Researcher: The nanobody is to cover a patch of strands and loops, with acidic and aromatic side chains, on a bacterial polyketide cyclase.

Target: MEFSWPEFATSRTVDGRLSWTAEFDSYDQYREVCYYRVRVFDGDRRVGEVTADVGTEFAGDDWTTPAFESELRARIARIAQDAAARFEL

Starting nanobody: QVQLVESGGGLVQAGGSLRLSCAASGFTLNIFIMYWYRQAPGKEREWVAAIGVYSGRTRYADSVKGRFTISRDNAKNTVYLQMNSLKPEDTAVYYCNVAAFISRRTIRSYWGQGTQVTVSA

In silico complex, binder last:
């Protein structure tokens, strides 16, 4: 069984004014935290970049389950969405 | 290629102790978490314990906290489960499982064949 870090297609902010992508950057095995690079765009212009970090201890014990992958994806998306919204206005 | 071989299972009276071992070979993989699971007859496989290879952090299912201890031997590629105060409900096949990076982006899990633990009343 395998797990690959989620990839994100271009997503829009809640109000649709900006868009964002999130790419896996690294995993810190000592802290048990993954890092995603979030890039924020206004049309084709990049207006910002932030690092989103998510602890991996939330999904219980089995990294290879669909439930773990789904929850991780949801958490990263929430952090990325919140980070992207800060570039509005 | 990782191979996992469990040992140390057997028959023990309630209140007794056993130590399970899981020997891992194929050191070309970057193993970062090791687990114990168990499966009783007619039940789904359930998680028992985990240890982060680099973090050293241990975690346990509520049903075994205070009775079971997961550990590893850095000099041998081996993880252990010390099982104390055993109860008949601990009767199961015990499996080790490891998670390893097979690339920067991909984690794969590997399972052992299992070892039987039987706790008599």
């Amino acid at each position: 069984m395998e797990f690959s870090w989620p990839e994100f297609a271009t997503s829009r902010t809640v109000d649709g004014r900006l868009s964002w992508t999130a790419e896996f950057d690294s995993y810190d095995q000592y802290r048990e935290v993954c890092y995603y690079r979030v890039r924020v765009f206004d049309g084709d212009r990049r207006v910002g970049e932030v690092t989103a970090d998510v602890g991996t201890e939330f999904a219980g014990d089995d990294w290879t389950t669909p439930a773990f992958e789904s929850e991780l994806r949801a958490r990263i998306a929430r952090i990325a969405q919140d980070a992207a919204a800060r570039f509005e206005l | 290629q990782v191979q996992l071989v469990e040992s140390g299972g057997g028959l023990v009276q309630a209140g007794g102790s056993l130590r399970l071992s899981c020997a891992a070979s194929g050191f070309t993989l970057n193993i970062f978490i090791m687990y114990w699971y168990r499966q009783a007859p007619g039940k789904e496989r359930e998680w028992v314990a985990a240890i982060g290879v680099y973090s050293g952090r241990t975690r346990y299912a509520d049903s075994v906290k205070g009775r079971f201890t997961i550990s590893r031997d850095n000099a041998k590629n081996t993880v252990y489960l010390q099982m104390n105060s055993l109860k008949p409900e601990d009767t199961a096949v015990y499996y080790c499982n490891v998670a390893a990076f097979i690339s920067r982006r991909t984690i794969r899990s590997y399972w052992g064949q299992g070892t039987q633990v039987t706790v008599s009343a």

Numbering runs sequentially along each chain, and mutations are always in the nanobody. What kind of evidence do we have?

Modeller: Every structure and outcome here is a computed prediction, with no laboratory measurement behind it. Each step is compared with the working design, the best so far. Initially that is the starting nanobody, which the model cannot place confidently, so its contacts are unknown.

Researcher: Is Arg104Met, in CDR3, a gain or a loss for binding?

Modeller: A predicted wash, so we keep arginine. Methionine only grazes target Trp5 and Phe24, probably too lightly to matter.

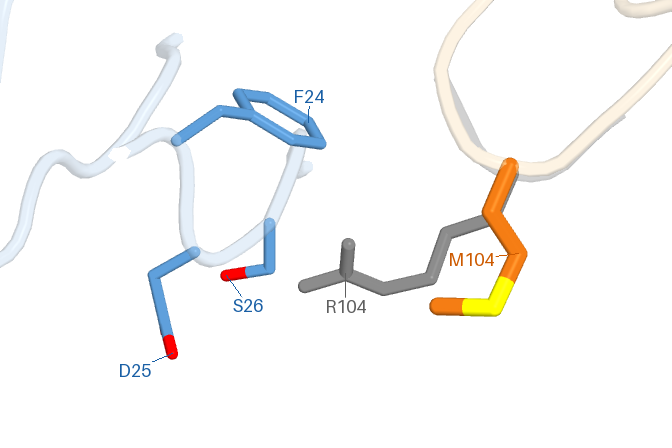
Arg104Met near target Phe24, Asp25 and Ser26, with the old side chain gray, the new one orange and target residues blue. Each close-up shows one of several predicted models, with close polar atoms joined by dashes; the discussion ignores those that don't recur across predictions.

Researcher: Is Phe32Tyr, in CDR1, an improvement or a regression?

Modeller: A predicted regression. The placement stays uncertain, so I cannot say why the added hydroxyl hurts.

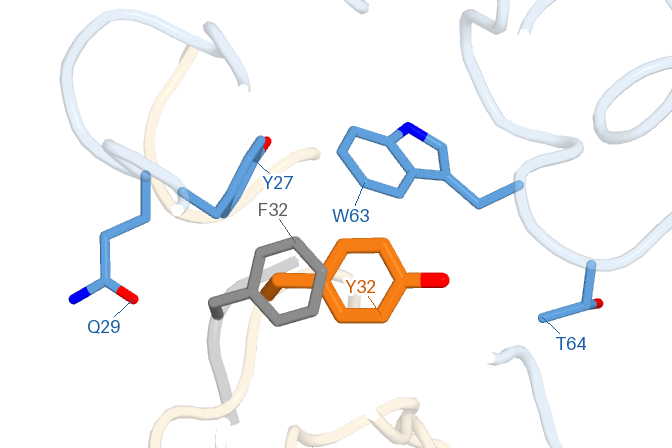
Phe32Tyr with target Tyr27, Gln29, Trp63 and Thr64.

Researcher: Would Tyr54Trp, in CDR2, give me a better binder?

Modeller: No, a worse one is expected. The ring is larger, but there are no reliable contacts to interpret.

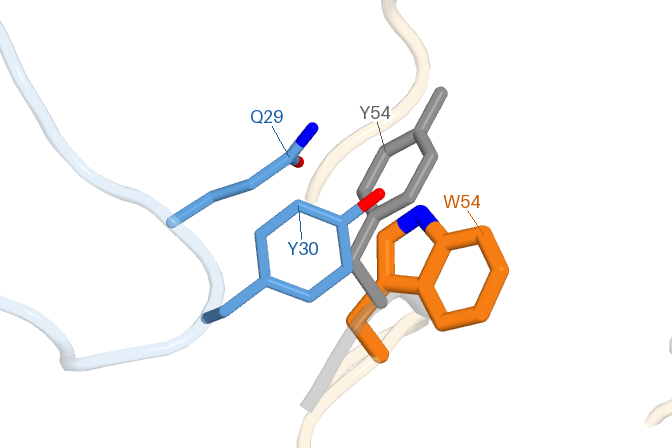
Tyr54Trp with target Gln29 and Tyr30.

Researcher: Gain or loss for Tyr35Asn, in CDR1?

Modeller: Neither, as modelled. The smaller amide leaves the docking unresolved, and tyrosine stays.

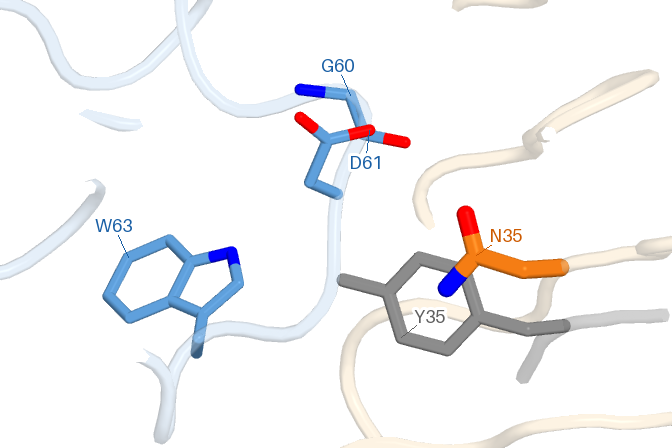
Tyr35Asn with target Gly60, Asp61 and Trp63.

Researcher: Does Arg105Pro, in CDR3, improve on the working design?

Modeller: It is predicted to regress. Proline removes a charge and constrains the backbone, but with no settled pose I can blame neither.

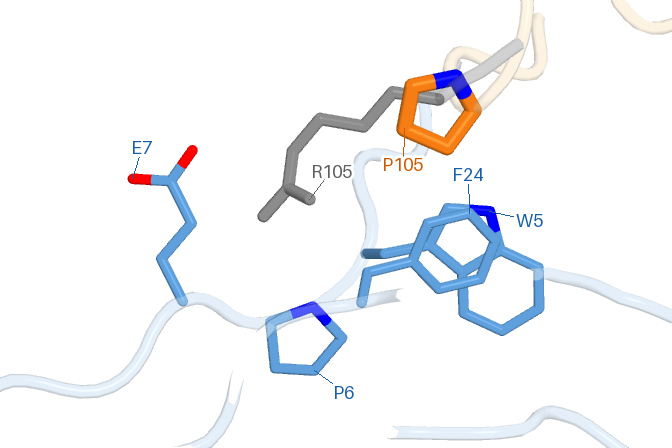
Arg105Pro with target Trp5, Pro6, Glu7 and Phe24.

Researcher: Would Ile102Glu/Thr106Pro, both in CDR3, bind better?

Modeller: Worse, by prediction. The complex remains ill-defined, and the two effects cannot be separated.

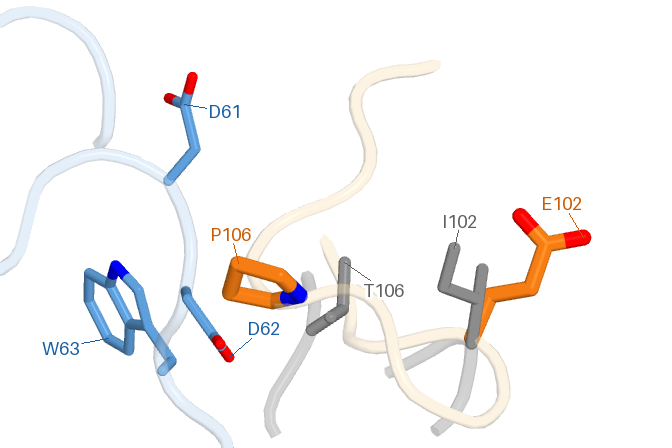
Ile102Glu/Thr106Pro with target Asp61, Asp62 and Trp63, the old binder overlaid on the new pose.

Researcher: Is Ile107Leu, in the same loop, a gain or a loss?

Modeller: A computed loss. Only the side chain's branching changes, and no trustworthy structure explains the result.

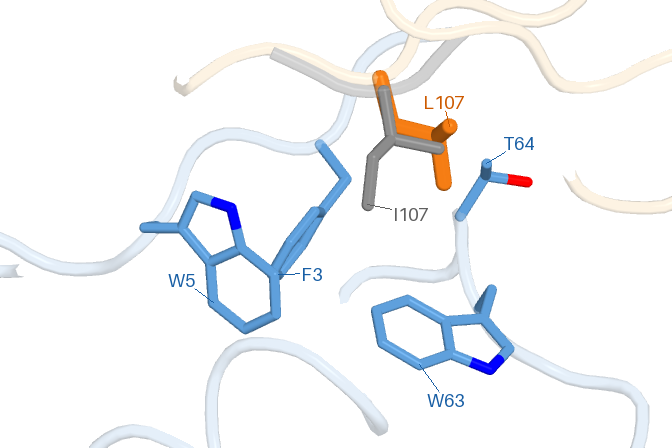
Ile107Leu with target Phe3, Trp5, Trp63 and Thr64.

Researcher: Improvement or regression for its neighbor, Arg108Pro?

Modeller: A modelled regression, again without a dependable placement.

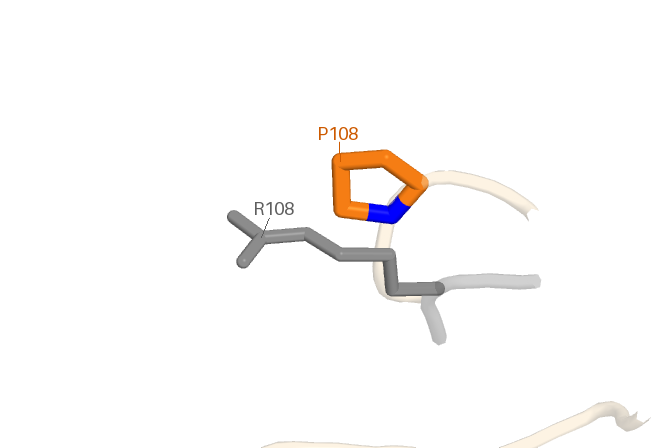
Arg108Pro, the old binder overlaid on the new pose.

Researcher: Would Arg108Tyr make a better binder?

Modeller: No, a worse one is predicted. Both substitutions here remove a positive charge, but no contacts establish that as the cause.

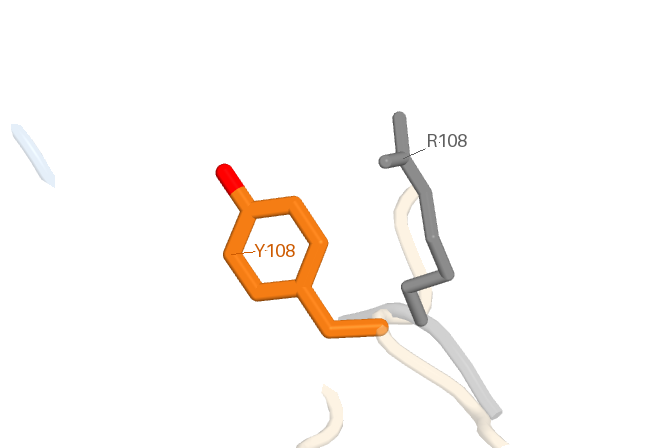
Arg108Tyr, the old binder overlaid on the new pose.

Researcher: Does Asn30Gln, a longer amide in CDR1, gain or lose?

Modeller: It is expected to lose, for reasons the uncertain structure cannot show. The starting sequence remains the working design.

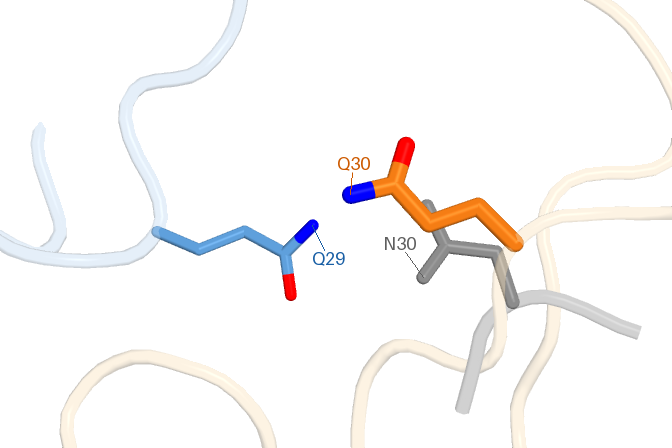
Asn30Gln with target Gln29.

Researcher: Is Gly52His, in CDR2, an improvement or a regression?

Modeller: A predicted improvement, and we carry it forward. The nanobody now has a credible pose, with histidine against target Glu32. A polar ring where there was no side chain plausibly gives CDR2 a foothold.

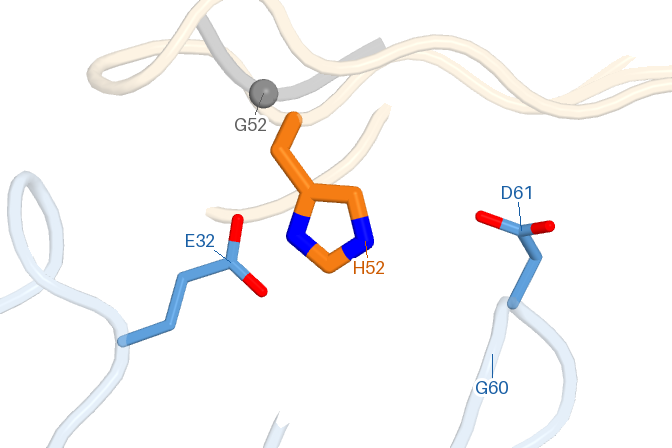
Gly52His with target Glu32, Gly60 and Asp61.

Researcher: Nanobody Ala50, in CDR2, rests against target Asp61. Would Ala50Arg bind better?

Modeller: No, far worse in the prediction, and the pose becomes unreliable. Arginine complements acids in charge, but this arrangement may not accommodate its length.

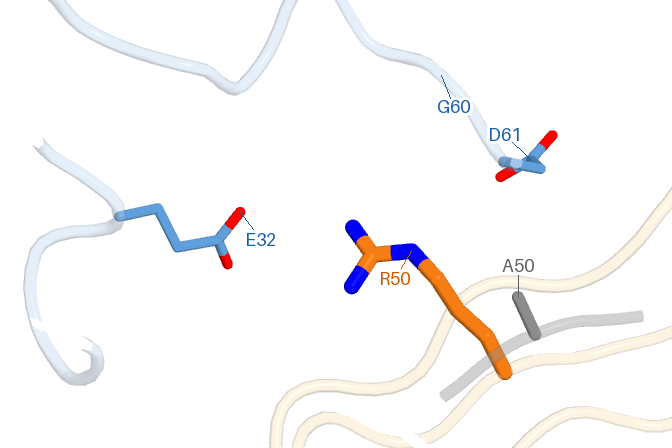
Ala50Arg with target Glu32, Gly60 and Asp61.

Researcher: Nanobody Tyr54 lies against target Gln29. Is Tyr54Ser a gain or a loss?

Modeller: A predicted loss. Serine hydrogen-bonds to target Gln29 and touches Tyr30, while CDR3 picks up contacts with target Tyr27, Phe24 and Glu7. Those additions do not explain the drop, though the missing ring may matter.

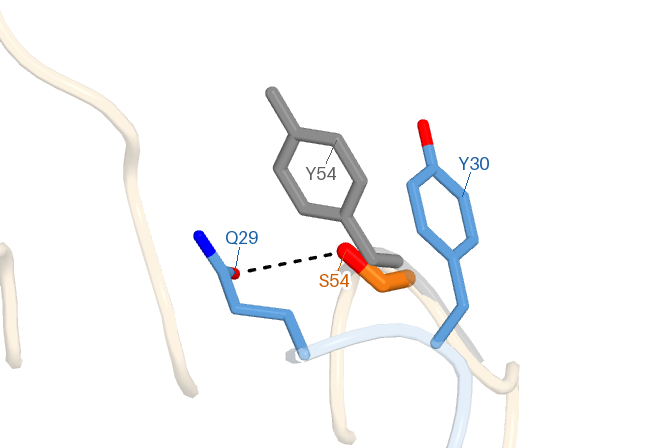
Tyr54Ser with target Gln29 and Tyr30.

Researcher: Nanobody Ala99, in CDR3, has no consistent partner. Improvement or regression for Ala99Asn?

Modeller: A large predicted improvement, and it joins the working design. Asparagine hydrogen-bonds to target Asp62 and the backbone of Trp63. Nanobody Tyr35, Tyr37 and Asn97 also engage that aspartate, while nanobody Ala50 and Arg59 leave target Asp61, and nanobody Arg105 stops lying against target Trp5. The short amide seems to organize a polar network around the acidic loop.

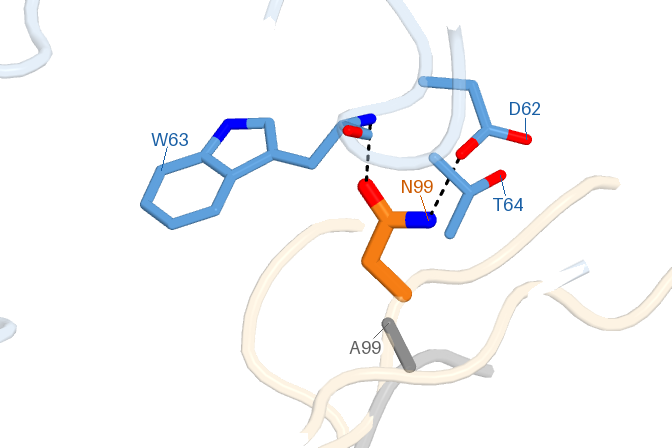
Ala99Asn with target Asp62, Trp63 and Thr64.

Researcher: Nanobody Ile33, in CDR1, touches target Trp63, and nanobody Arg108 forms a salt bridge with target Glu2. Would Ile33Ala/Arg108Tyr be a better binder?

Modeller: No, it is modelled as far worse and loses its defined placement. Shrinking the hydrophobic residue or introducing the ring could each be responsible.

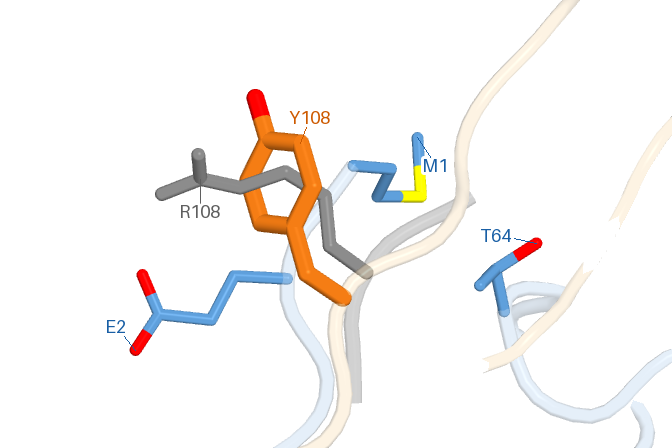
Arg108Tyr with target Met1, Glu2 and Thr64.

Researcher: Nanobody Tyr54 now meets target Gln29 and Tyr30. Gain or loss for Tyr54Phe?

Modeller: A computed wash, so tyrosine stays. Phenylalanine keeps the contact with target Gln29, and nanobody Arg105 reaches target Phe24. Taken with serine and tryptophan, this suggests that a single ring suits the position and the hydroxyl is dispensable.

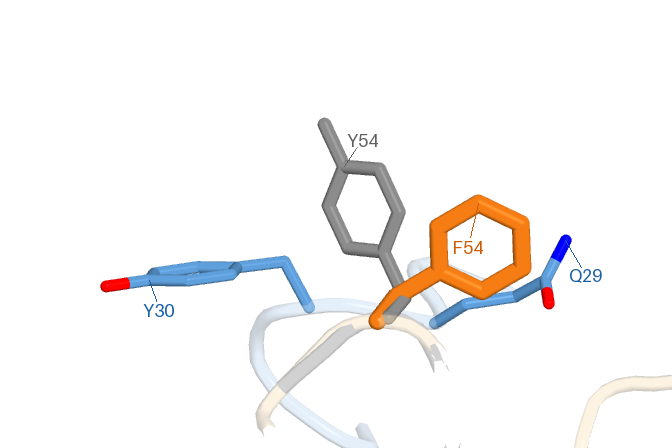
Tyr54Phe with target Gln29 and Tyr30.

Researcher: Nanobody Ser109, in CDR3, pairs its backbone with target Met1, hydrogen-bonds to Asp62 and touches Thr64. Is Ser109Gln an improvement or a regression?

Modeller: A large predicted regression, with no convincing pose left. Glutamine can hydrogen-bond too, so its length is the likelier problem in this spot between the target's N-terminus and acidic loop.

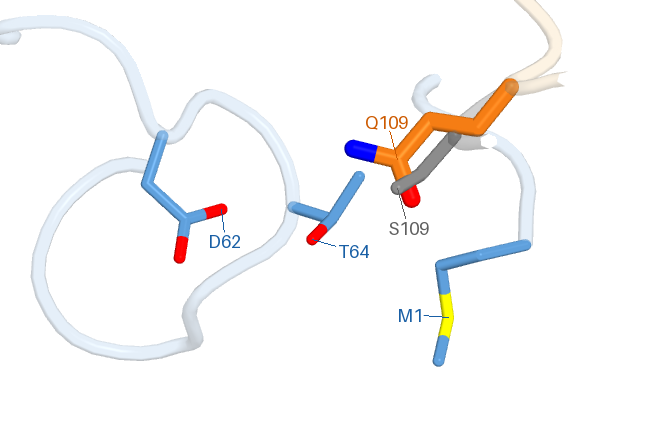
Ser109Gln with target Met1, Asp62 and Thr64.

Researcher: Nanobody Arg108 still has its salt bridge to target Glu2. Would Arg108Ala bind better?

Modeller: No, an equivalent binder is expected, and arginine stays. Alanine brushes target Met1, Glu2 and Thr64, while nanobody Ile102 gains contact with target Glu2 and nanobody Ile107 with target Trp5. The bridge appears optional, so proline and tyrosine may have suffered from their shape.

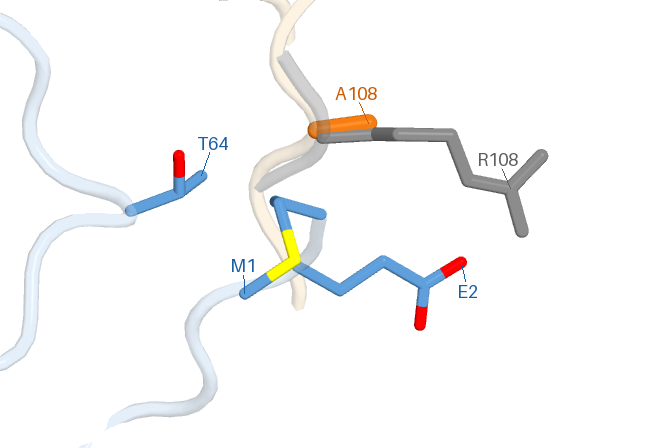
Arg108Ala with target Met1, Glu2 and Thr64.

Researcher: Nanobody Ile33 sits against target Trp63, and nanobody Ala50 now lacks a steady partner. Is Ile33Met/Ala50Arg a gain or a loss?

Modeller: A predicted gain, and we keep both. Methionine only skims target Trp63. Arginine forms a salt bridge with target Glu32, hydrogen-bonds to the Glu57 backbone and lies along Gly60. Nanobody His52 adds a hydrogen bond to target Tyr27 and contact with Gln29, and nanobody Tyr35 reaches target Gly60. Nanobody Trp47 loses its packing with target Asp61, and nanobody Arg105 gives up some contact with target Trp5 and Glu7.

Ala50Arg alone fared far worse earlier. Nanobody Asn99 or Met33 may have made room for it, but neither mutation in this pair can take the credit alone.

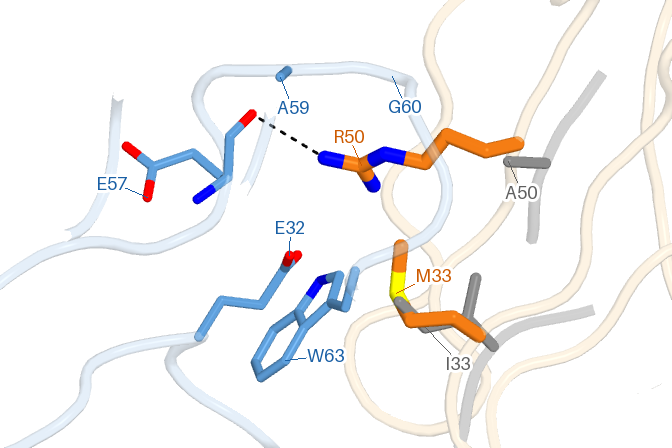
Ile33Met/Ala50Arg with target Glu32, Glu57, Ala59, Gly60 and Trp63.

Researcher: Which design is best overall?

Modeller: Ile33Met/Ala50Arg/Gly52His/Ala99Asn, predicted to bind far better than the start, with a confidently modelled interface.

Its sequence: QVQLVESGGGLVQAGGSLRLSCAASGFTLNIFMMYWYRQAPGKEREWVARIHVYSGRTRYADSVKGRFTISRDNAKNTVYLQMNSLKPEDTAVYYCNVNAFISRRTIRSYWGQGTQVTVSA

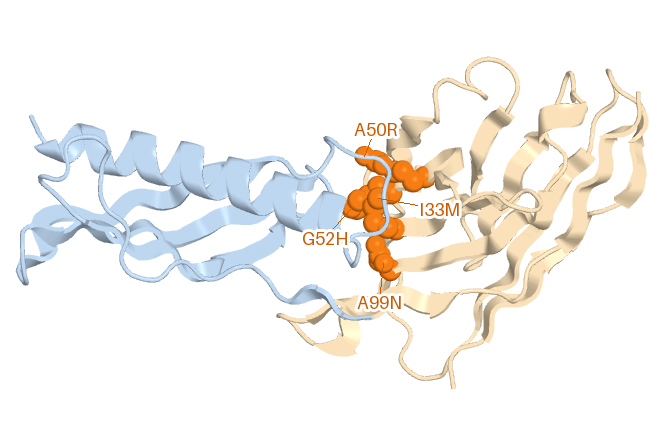
The final complex, with the target pale blue, the binder pale orange and side chains that differ from the start as orange spheres.

Researcher: What does this target want from a binder?

Modeller: The predictions favor short polar side chains around target Asp62, supplied by nanobody Asn97, Asn99 and Ser109. Nanobody Tyr35, Tyr37 and Trp47 line the same loop. Target Glu32 draws positive and polar partners in nanobody Arg50, His52, Ser55 and Arg57.

Aromatic nanobody residues Phe32, Tyr54 and Phe101 cover the patch formed by target Tyr27, Gln29, Tyr30 and Trp63. In CDR3, hydrophobic Ile107 meets target Phe3 and Trp63, and the backbone at nanobody positions 107 and 109 pairs with the target's N-terminus.

The predictions disfavor lengthening nanobody Ser109, swapping the single ring at 54 for serine or tryptophan, and pairing Ile33Ala with Arg108Tyr. Prolines tried in CDR3 also fare worse, though on a poorly placed design. They favor arginine at 50 only in the company of Met33 and Asn99, so a positive charge facing this acidic surface seems to need the right neighbors.